The target was a hemerythrin-like domain-containing protein from Hyphomicrobiales.

Target sequence: MKRAHREKLQLCDALERIADALPSVDRLKCLGTANVLVPLLRNIHRYEETIIFPAYEAAVQGSNASVASIPRLRAEHIEDECFADEVTEILLAIGHGETVENAEAIGFMLRGFFESLRRHIAFEREHVLPLIGIPDPG

Starting minibinder sequence: MRSFSEEFSASSAEDLREFESLAPEYKAVVERIRANDGPDWDRRNELFFAASRIGRRLYRSGRFSAEVAEFYREMYELSRAV

Predicted structure:
């Protein structure tokens, strides 16, 4: 889990640098990010839904915490993956040399996406990981 | 029956009104976070993500304006400095 969060946060930092540089672009960085974005998220989300969330539900039964967080986190997984598909299309277009005609709109899409990931991670670090104590496989 | 395009246009008008309603509360929430006066990061995120959803719908419909872009960049920059 800690490694998964580190990888997602590194991706957020890369996306932030892309957004801050617009309308200037690094095509190789855009292509590299586009190629890993959705596979990484889907793999991490599958791990969370199959291992982390069941462990959290079990731990909550013995505490004052609420299971209401799980439906929210599952909904965020779905939304973030859909958003990642859109961001991937944007990054591929840039990486293949398409003109950046609306840099402000692209910056908006990138910032909305990586902030959503940061928020999701922050919630898991604050509220989920302390209850389950599952070691992050390195 | 109304066409998909006509229903979508009506929804976009509602989205713009919702967008405009978020700004005062967002700024107030961020000001409280900066001042450490009852900081509420959950509410900041709720408002930021609501604005993000609205902007994404406008983006998909081809109705993403410079005003919308400027507003969301300001929202991001306000909390980034915290």
């Amino acid at each position: 889990m800690k490694r998964a969060h580190r990888e997602k946060l590194q991706l957020c930092d890369a996306l932030e640098r892309i957004a801050d540089a617009l309308p200037s672009v690094d095509r190789l960085k855009c292509l590299g990010t586009a190629n890993v974005l959705v596979p990484l998220l889907r793999n991490i989300h599958r791990y969370e839904e199959t291992i982390i969330f069941p462990a959290y539900e079990a731990a909550v039964q013995g505490s004052n915490a609420s299971v209401a967080s799980i439906p929210r986190l599952r909904a965020e997984h779905i939304e973030d993956e859909c958003f990642a598909d859109e961001v991937t299309e944007i990054l591929l277009a840039i990486g293949h040399g398409e003109t950046v005609e609306n840099a402000e709109a692209i910056g908006f899409m990138l910032r909305g996406f990586f902030e959503s990931l940061r928020r999701h991670i922050a919630f898991e670090r604050e509220h989920v990981l302390p209850l389950i104590g599952i070691p992050d496989p390195g | 029956m109304r066409s998909f395009s006509e229903e979508f246009s009506a929804s976009s008008a509602e989205d713009l009104r919702e967008f405009e309603s978020l700004a005062p509360e967002y700024k107030a929430v961020v000001e409280r976070i900066r001042a450490n006066d009852g900081p509420d990061w959950d509410r900041r995120n709720e408002l930021f993500f609501a604005a993000s959803r609205i902007g994404r719908r406008l983006y998909r419909s081809g109705r993403f304006s410079a005003e919308v872009a400027e507003f969301y960049r300001e929202m991001y920059e306000l909390s980034r400095a915290v």

All structures and binding outcomes here were predicted by computer rather than measured.

## Trial 1: S52A and Y72F

The S52A/Y72F variant was predicted to lose much of its affinity, and the starting binder remained the working design. Binder S52 had grazed target F83, F108 and G112, while Y72 rested against F108. Each edit removed only a hydroxyl, yet the variant could not be placed reliably, a result the contacts did not explain.

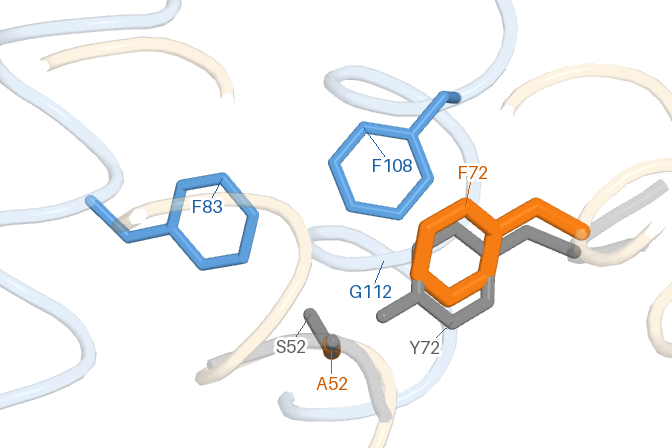
S52A and Y72F on the earlier pose near target F83, F108 and G112, with old side chains gray, new ones orange and target residues blue. Each close-up shows one of several predicted models, with close polar atoms joined by dashes; the text counts only contacts that most of the models share.

## Trial 2: R56M and Y59M

Carrying R56M and Y59M, the binder was severely impaired in predicted binding, and both edits were dropped. Binder R56 had formed salt bridges with target E79 and E86, and Y59 had covered A105 and M109. No dependable pose remained. Methionine offers neither a charge nor a ring, so either loss could have mattered.

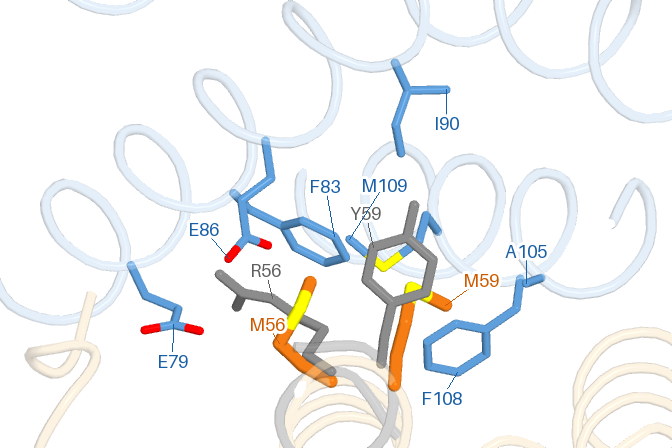
R56M and Y59M on the earlier pose, near target E79, E86, A105 and M109.

## Trial 3: A28R and Y72A

Predicted affinity improved after A28R and Y72A, and both entered the working design. Position 28, in the binder's first helix, made no lasting contact either way. In the third helix, A72 still touched target F108, which binder F19 now reached too, perhaps because alanine left more room. Binder R44, however, lost its salt bridge with target E115.

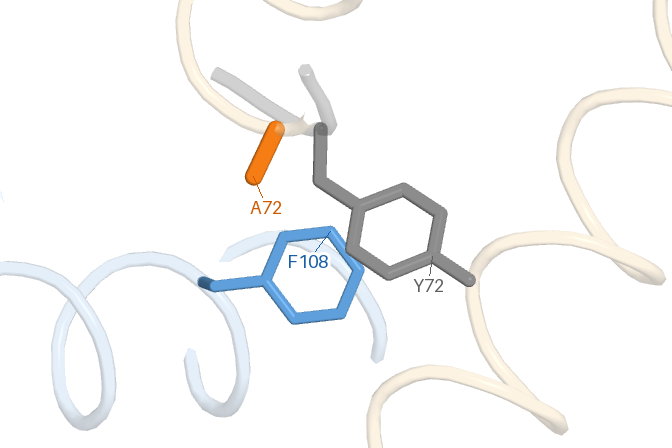
Y72A beside target F108.

## Trial 4: R56K and Y59F

R56K and Y59F compromised predicted affinity and were set aside. In the binder's second helix, K56 stayed against target F83 and M109 but lost the salt bridge to E86, while F59 lost touch with I90. Positive charge alone may not have replaced arginine's longer reach and broad hydrogen-bonding group.

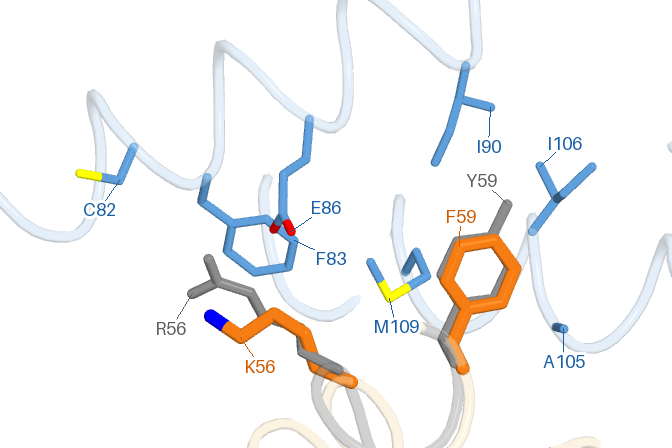
R56K and Y59F near target F83, E86, I90 and M109.

## Trial 5: S52D and R73L

With S52D and R73L in place, the binder fell far below the working design in predicted affinity, and neither was kept. Its placement became uncertain. Aspartate brought a charge to a position facing target F83 and F108, and leucine could not replace R73's salt bridge with target E104. Either was a plausible cause.

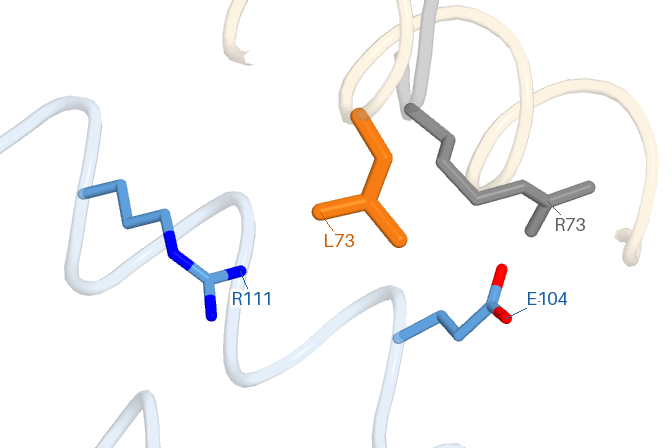
R73L on the earlier pose, near target E104 and R111.

## Trial 6: Y59F and A69N

Y59F and A69N appeared to help binding in the prediction, and both were adopted. Binder F59 retained tyrosine's contacts with target I90, A105 and M109, a nonpolar patch suited to a plain ring. N69 stayed against target E104 and added a hydrogen bond to N102, which alanine's side chain could not make. The tolerance of F59 here suggested that R56K had been the liability in trial 4.

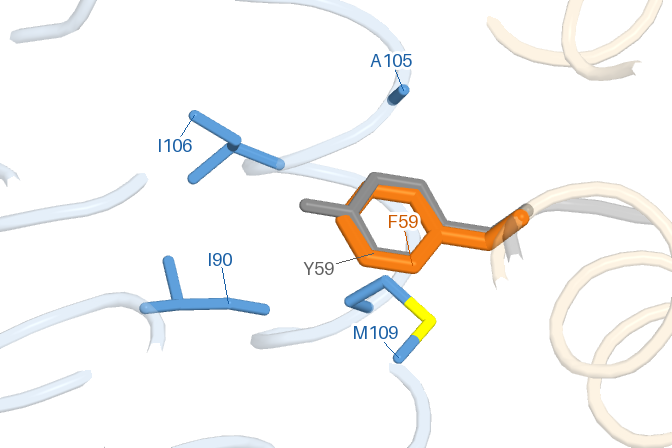
Y59F against target I90, A105, I106 and M109.

## Trial 7: F49M and F64L

The F49M/F64L variant was predicted to bind far more weakly and was discarded. Binder F49 had lain against target E115, S116 and R119. F64, in a binder loop, had covered target A105 and F108 and made a backbone hydrogen bond to N102. The replacements gave no trustworthy pose, suggesting that at least one site needed a broad, rigid ring.

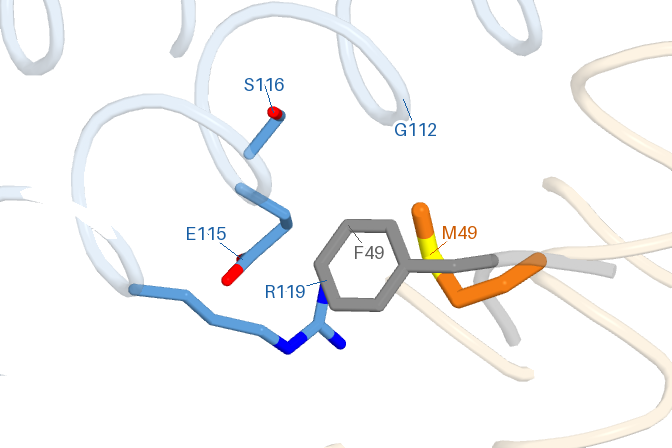
F49M near target G112, E115, S116 and R119.

## Trial 8: F4R and M75A

Carrying F4R and M75A, the binder had weaker predicted binding, so the working design stood. Neither position touched the target consistently before or after, yet binder F64 lost its backbone hydrogen bond to target N102. Replacing two hydrophobic residues may have disturbed the binder's own packing.

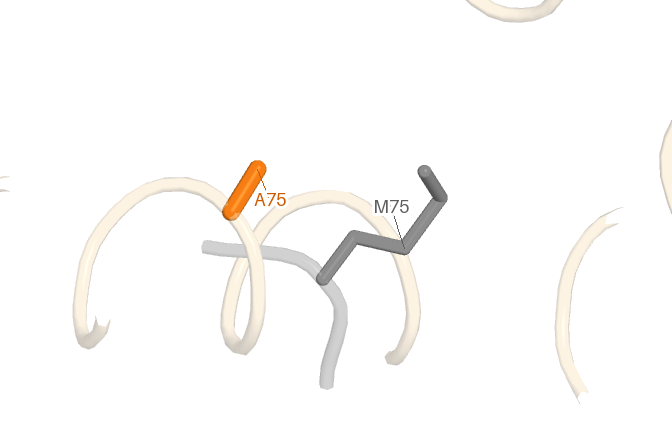
M75A, with no target residue close enough to be drawn.

## Trial 9: F19L and Y76F

Predicted affinity fell after F19L and Y76F, and the pair was rejected. Binder L19 no longer reached target F108. F76 stayed against target R111 but, lacking a hydroxyl, gave up the hydrogen bond to D20. This trial alone could not separate the two losses.

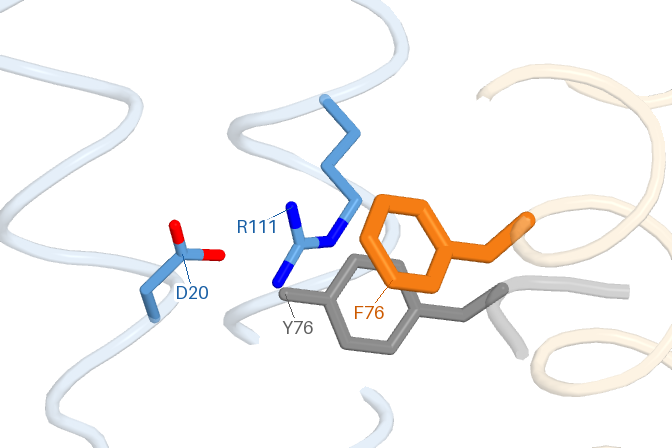
Y76F near target D20 and R111.

## Trial 10: F19L and Y76H

F19L and Y76H lowered predicted affinity and were not retained. Binder H76 exchanged the bond to target D20 for hydrogen bonds to R111 and the backbone of A19. Meanwhile, binder L19 again missed target F108, and the backbone bond from binder F64 to target N102 disappeared. The new polar contacts apparently did not compensate.

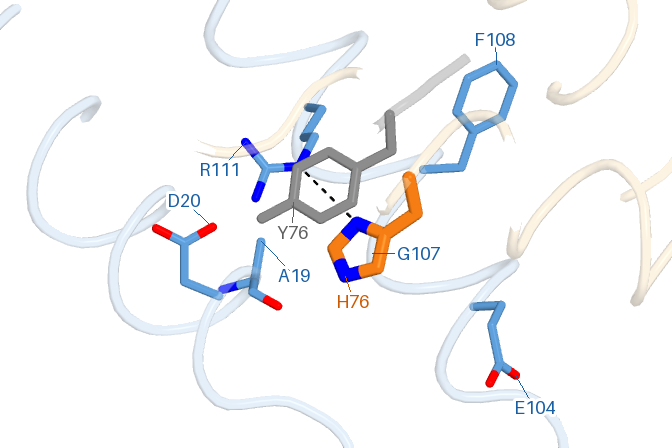
Y76H near target A19, D20, G107 and R111.

## Trial 11: N45S and Y76F

With N45S and Y76F in place, the binder outperformed the working design in predicted binding and replaced it. Binder S45 brushed target R119, where N45 had held no stable contact, and binder R60 gained contact with target E86. F76 again lacked the bond to target D20, which therefore seemed dispensable. That pointed to F19L as the likelier problem in trial 9.

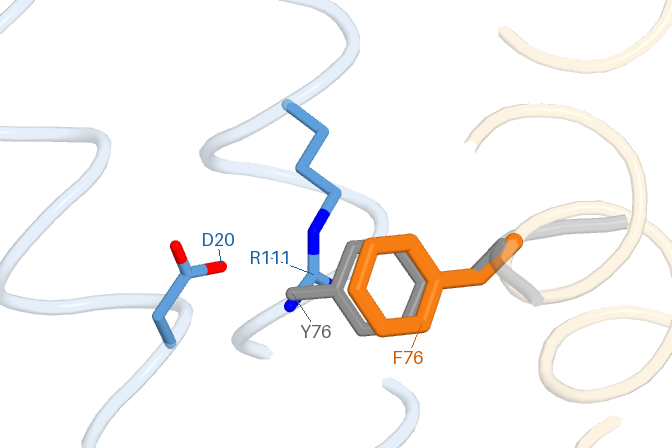
Y76F beside target D20 and R111.

## Trial 12: F48Y and F59M

F48Y and F59M seemed to hurt modelled binding, and both were dropped. Binder Y48 hydrogen-bonded to the backbone of target G112 but left E115, while M59 lost target I90. The pose shifted, drawing binder F19 off target F108 and bringing binder W41 onto target F123. Methionine may have filled the nonpolar patch less well than a ring.

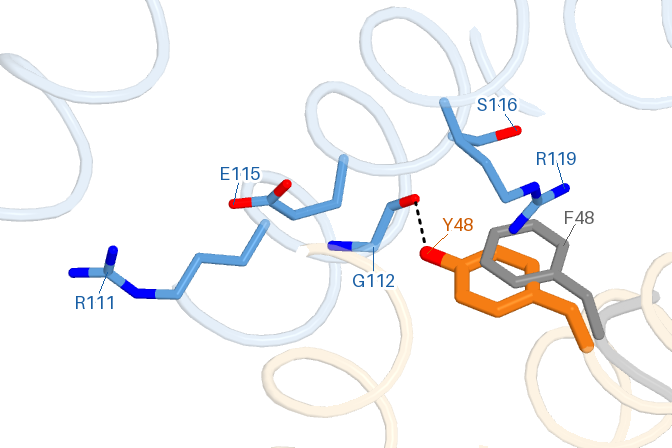
F48Y near target G112, E115 and S116, with the old binder laid onto the new pose.

## Trial 13: F49H and E70R

The F49H/E70R variant was predicted to lose affinity and was set aside. Binder F49 had contacted target E115, S116 and R119, whereas H49 met E79 in a shifted pose. Position 70 had no persistent contact in either form. As in trial 7, replacing F49 accompanied a decline, consistent with a preference for a large nonpolar ring.

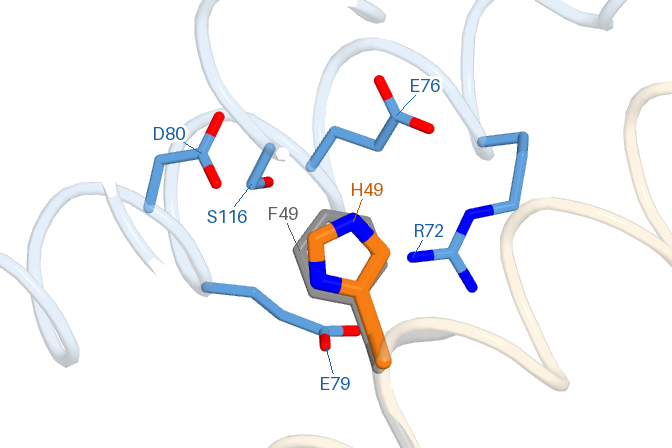
F49H near target E79 and S116, with the old binder laid onto the new pose.

## Trial 14: S52L and A72F

Carrying S52L and A72F, the binder improved in predicted binding and became the working design. L52 nestled against target F83, F108 and G112, which serine had only skimmed, and binder F72 met F108. The pose shifted: binder F19 left target F108, W41 reached target F123, and D42 formed a salt bridge with target R72. Leucine plausibly filled space that serine, alanine and aspartate could not, although its contribution was not isolated.

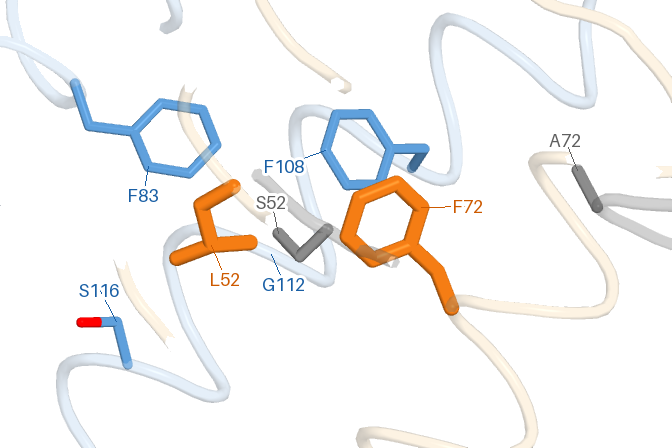
S52L and A72F near target F83, F108, G112 and S116.

## Trial 15: R44E and A66H

Predicted affinity was essentially unchanged after R44E and A66H, so the working design stayed. Binder E44 formed a salt bridge with target R119, and H66 hydrogen-bonded to target E104, where their predecessors had made only glancing contact. Losses elsewhere, including binder F49's contact with target S116, may have offset these gains.

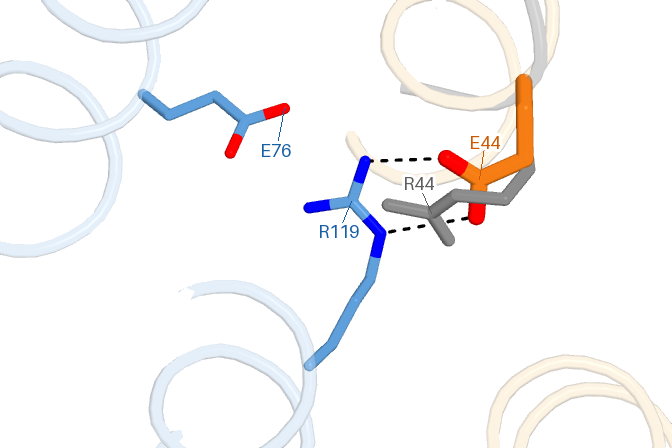
R44E near target E76 and R119.

## Trial 16: G55L and F72T

G55L and F72T sharply reduced predicted affinity and were rejected. Binder L55 only grazed target F108 and M109, and T72 still touched F108, but the salt bridge from binder D42 to target R72 vanished. Since alanine had earlier served at binder position 72, losing the ring was an incomplete explanation. Crowding by leucine or threonine's poor helix propensity may have contributed.

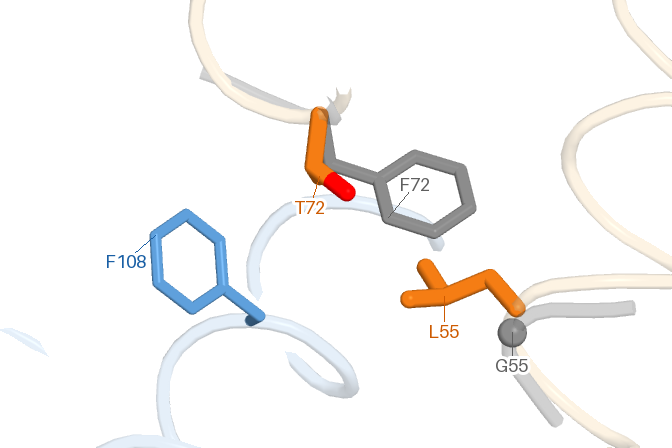
F72T and G55L beside target F108.

## What the predictions favored

The best design was that of trial 14, carrying A28R, N45S, S52L, Y59F, A69N, Y72F and Y76F. It had a confidently modelled interface and far better predicted binding than the start.

Final sequence: MRSFSEEFSASSAEDLREFESLAPEYKRVVERIRANDGPDWDRRSELFFAALRIGRRLFRSGRFSAEVNEFFREMFELSRAV

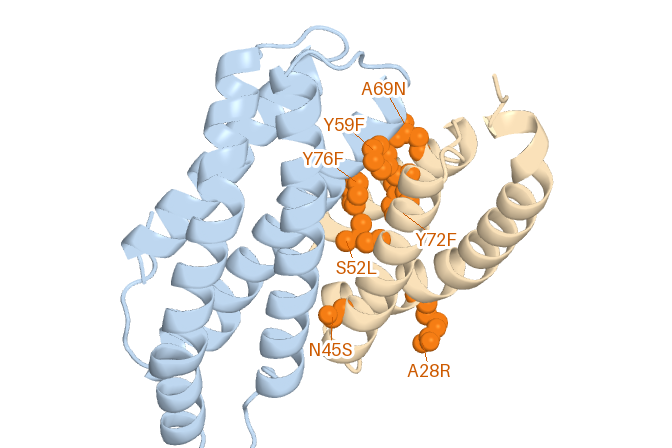
The final complex, with the target pale blue, the binder pale orange and side chains that differ from the start as orange spheres.

The predictions favored a hydrophobic center, with binder L52, F64, F72 and F76 around target F108, and F59 over target I90, A105, I106 and M109. Phenylalanines at binder positions 48 and 49 adjoined it at target S116. Complementary charges completed the interface: binder R53, R56 and R60 paired with the acidic patch of target E79 and E86, binder R80 with target E115, and binder D42 with target R72. Binder N69 lay beside target E104.

Because edits came in pairs, the cautions remained inferences. The predictions argued against replacing binder R56, even with lysine, removing the rings at 49, 59 or 64, placing a charge at 52 or adding bulk at 55. They also favored preserving hydrophobic residues away from the interface, and did not reliably reward extra hydrogen bonds or salt bridges when existing contacts were lost.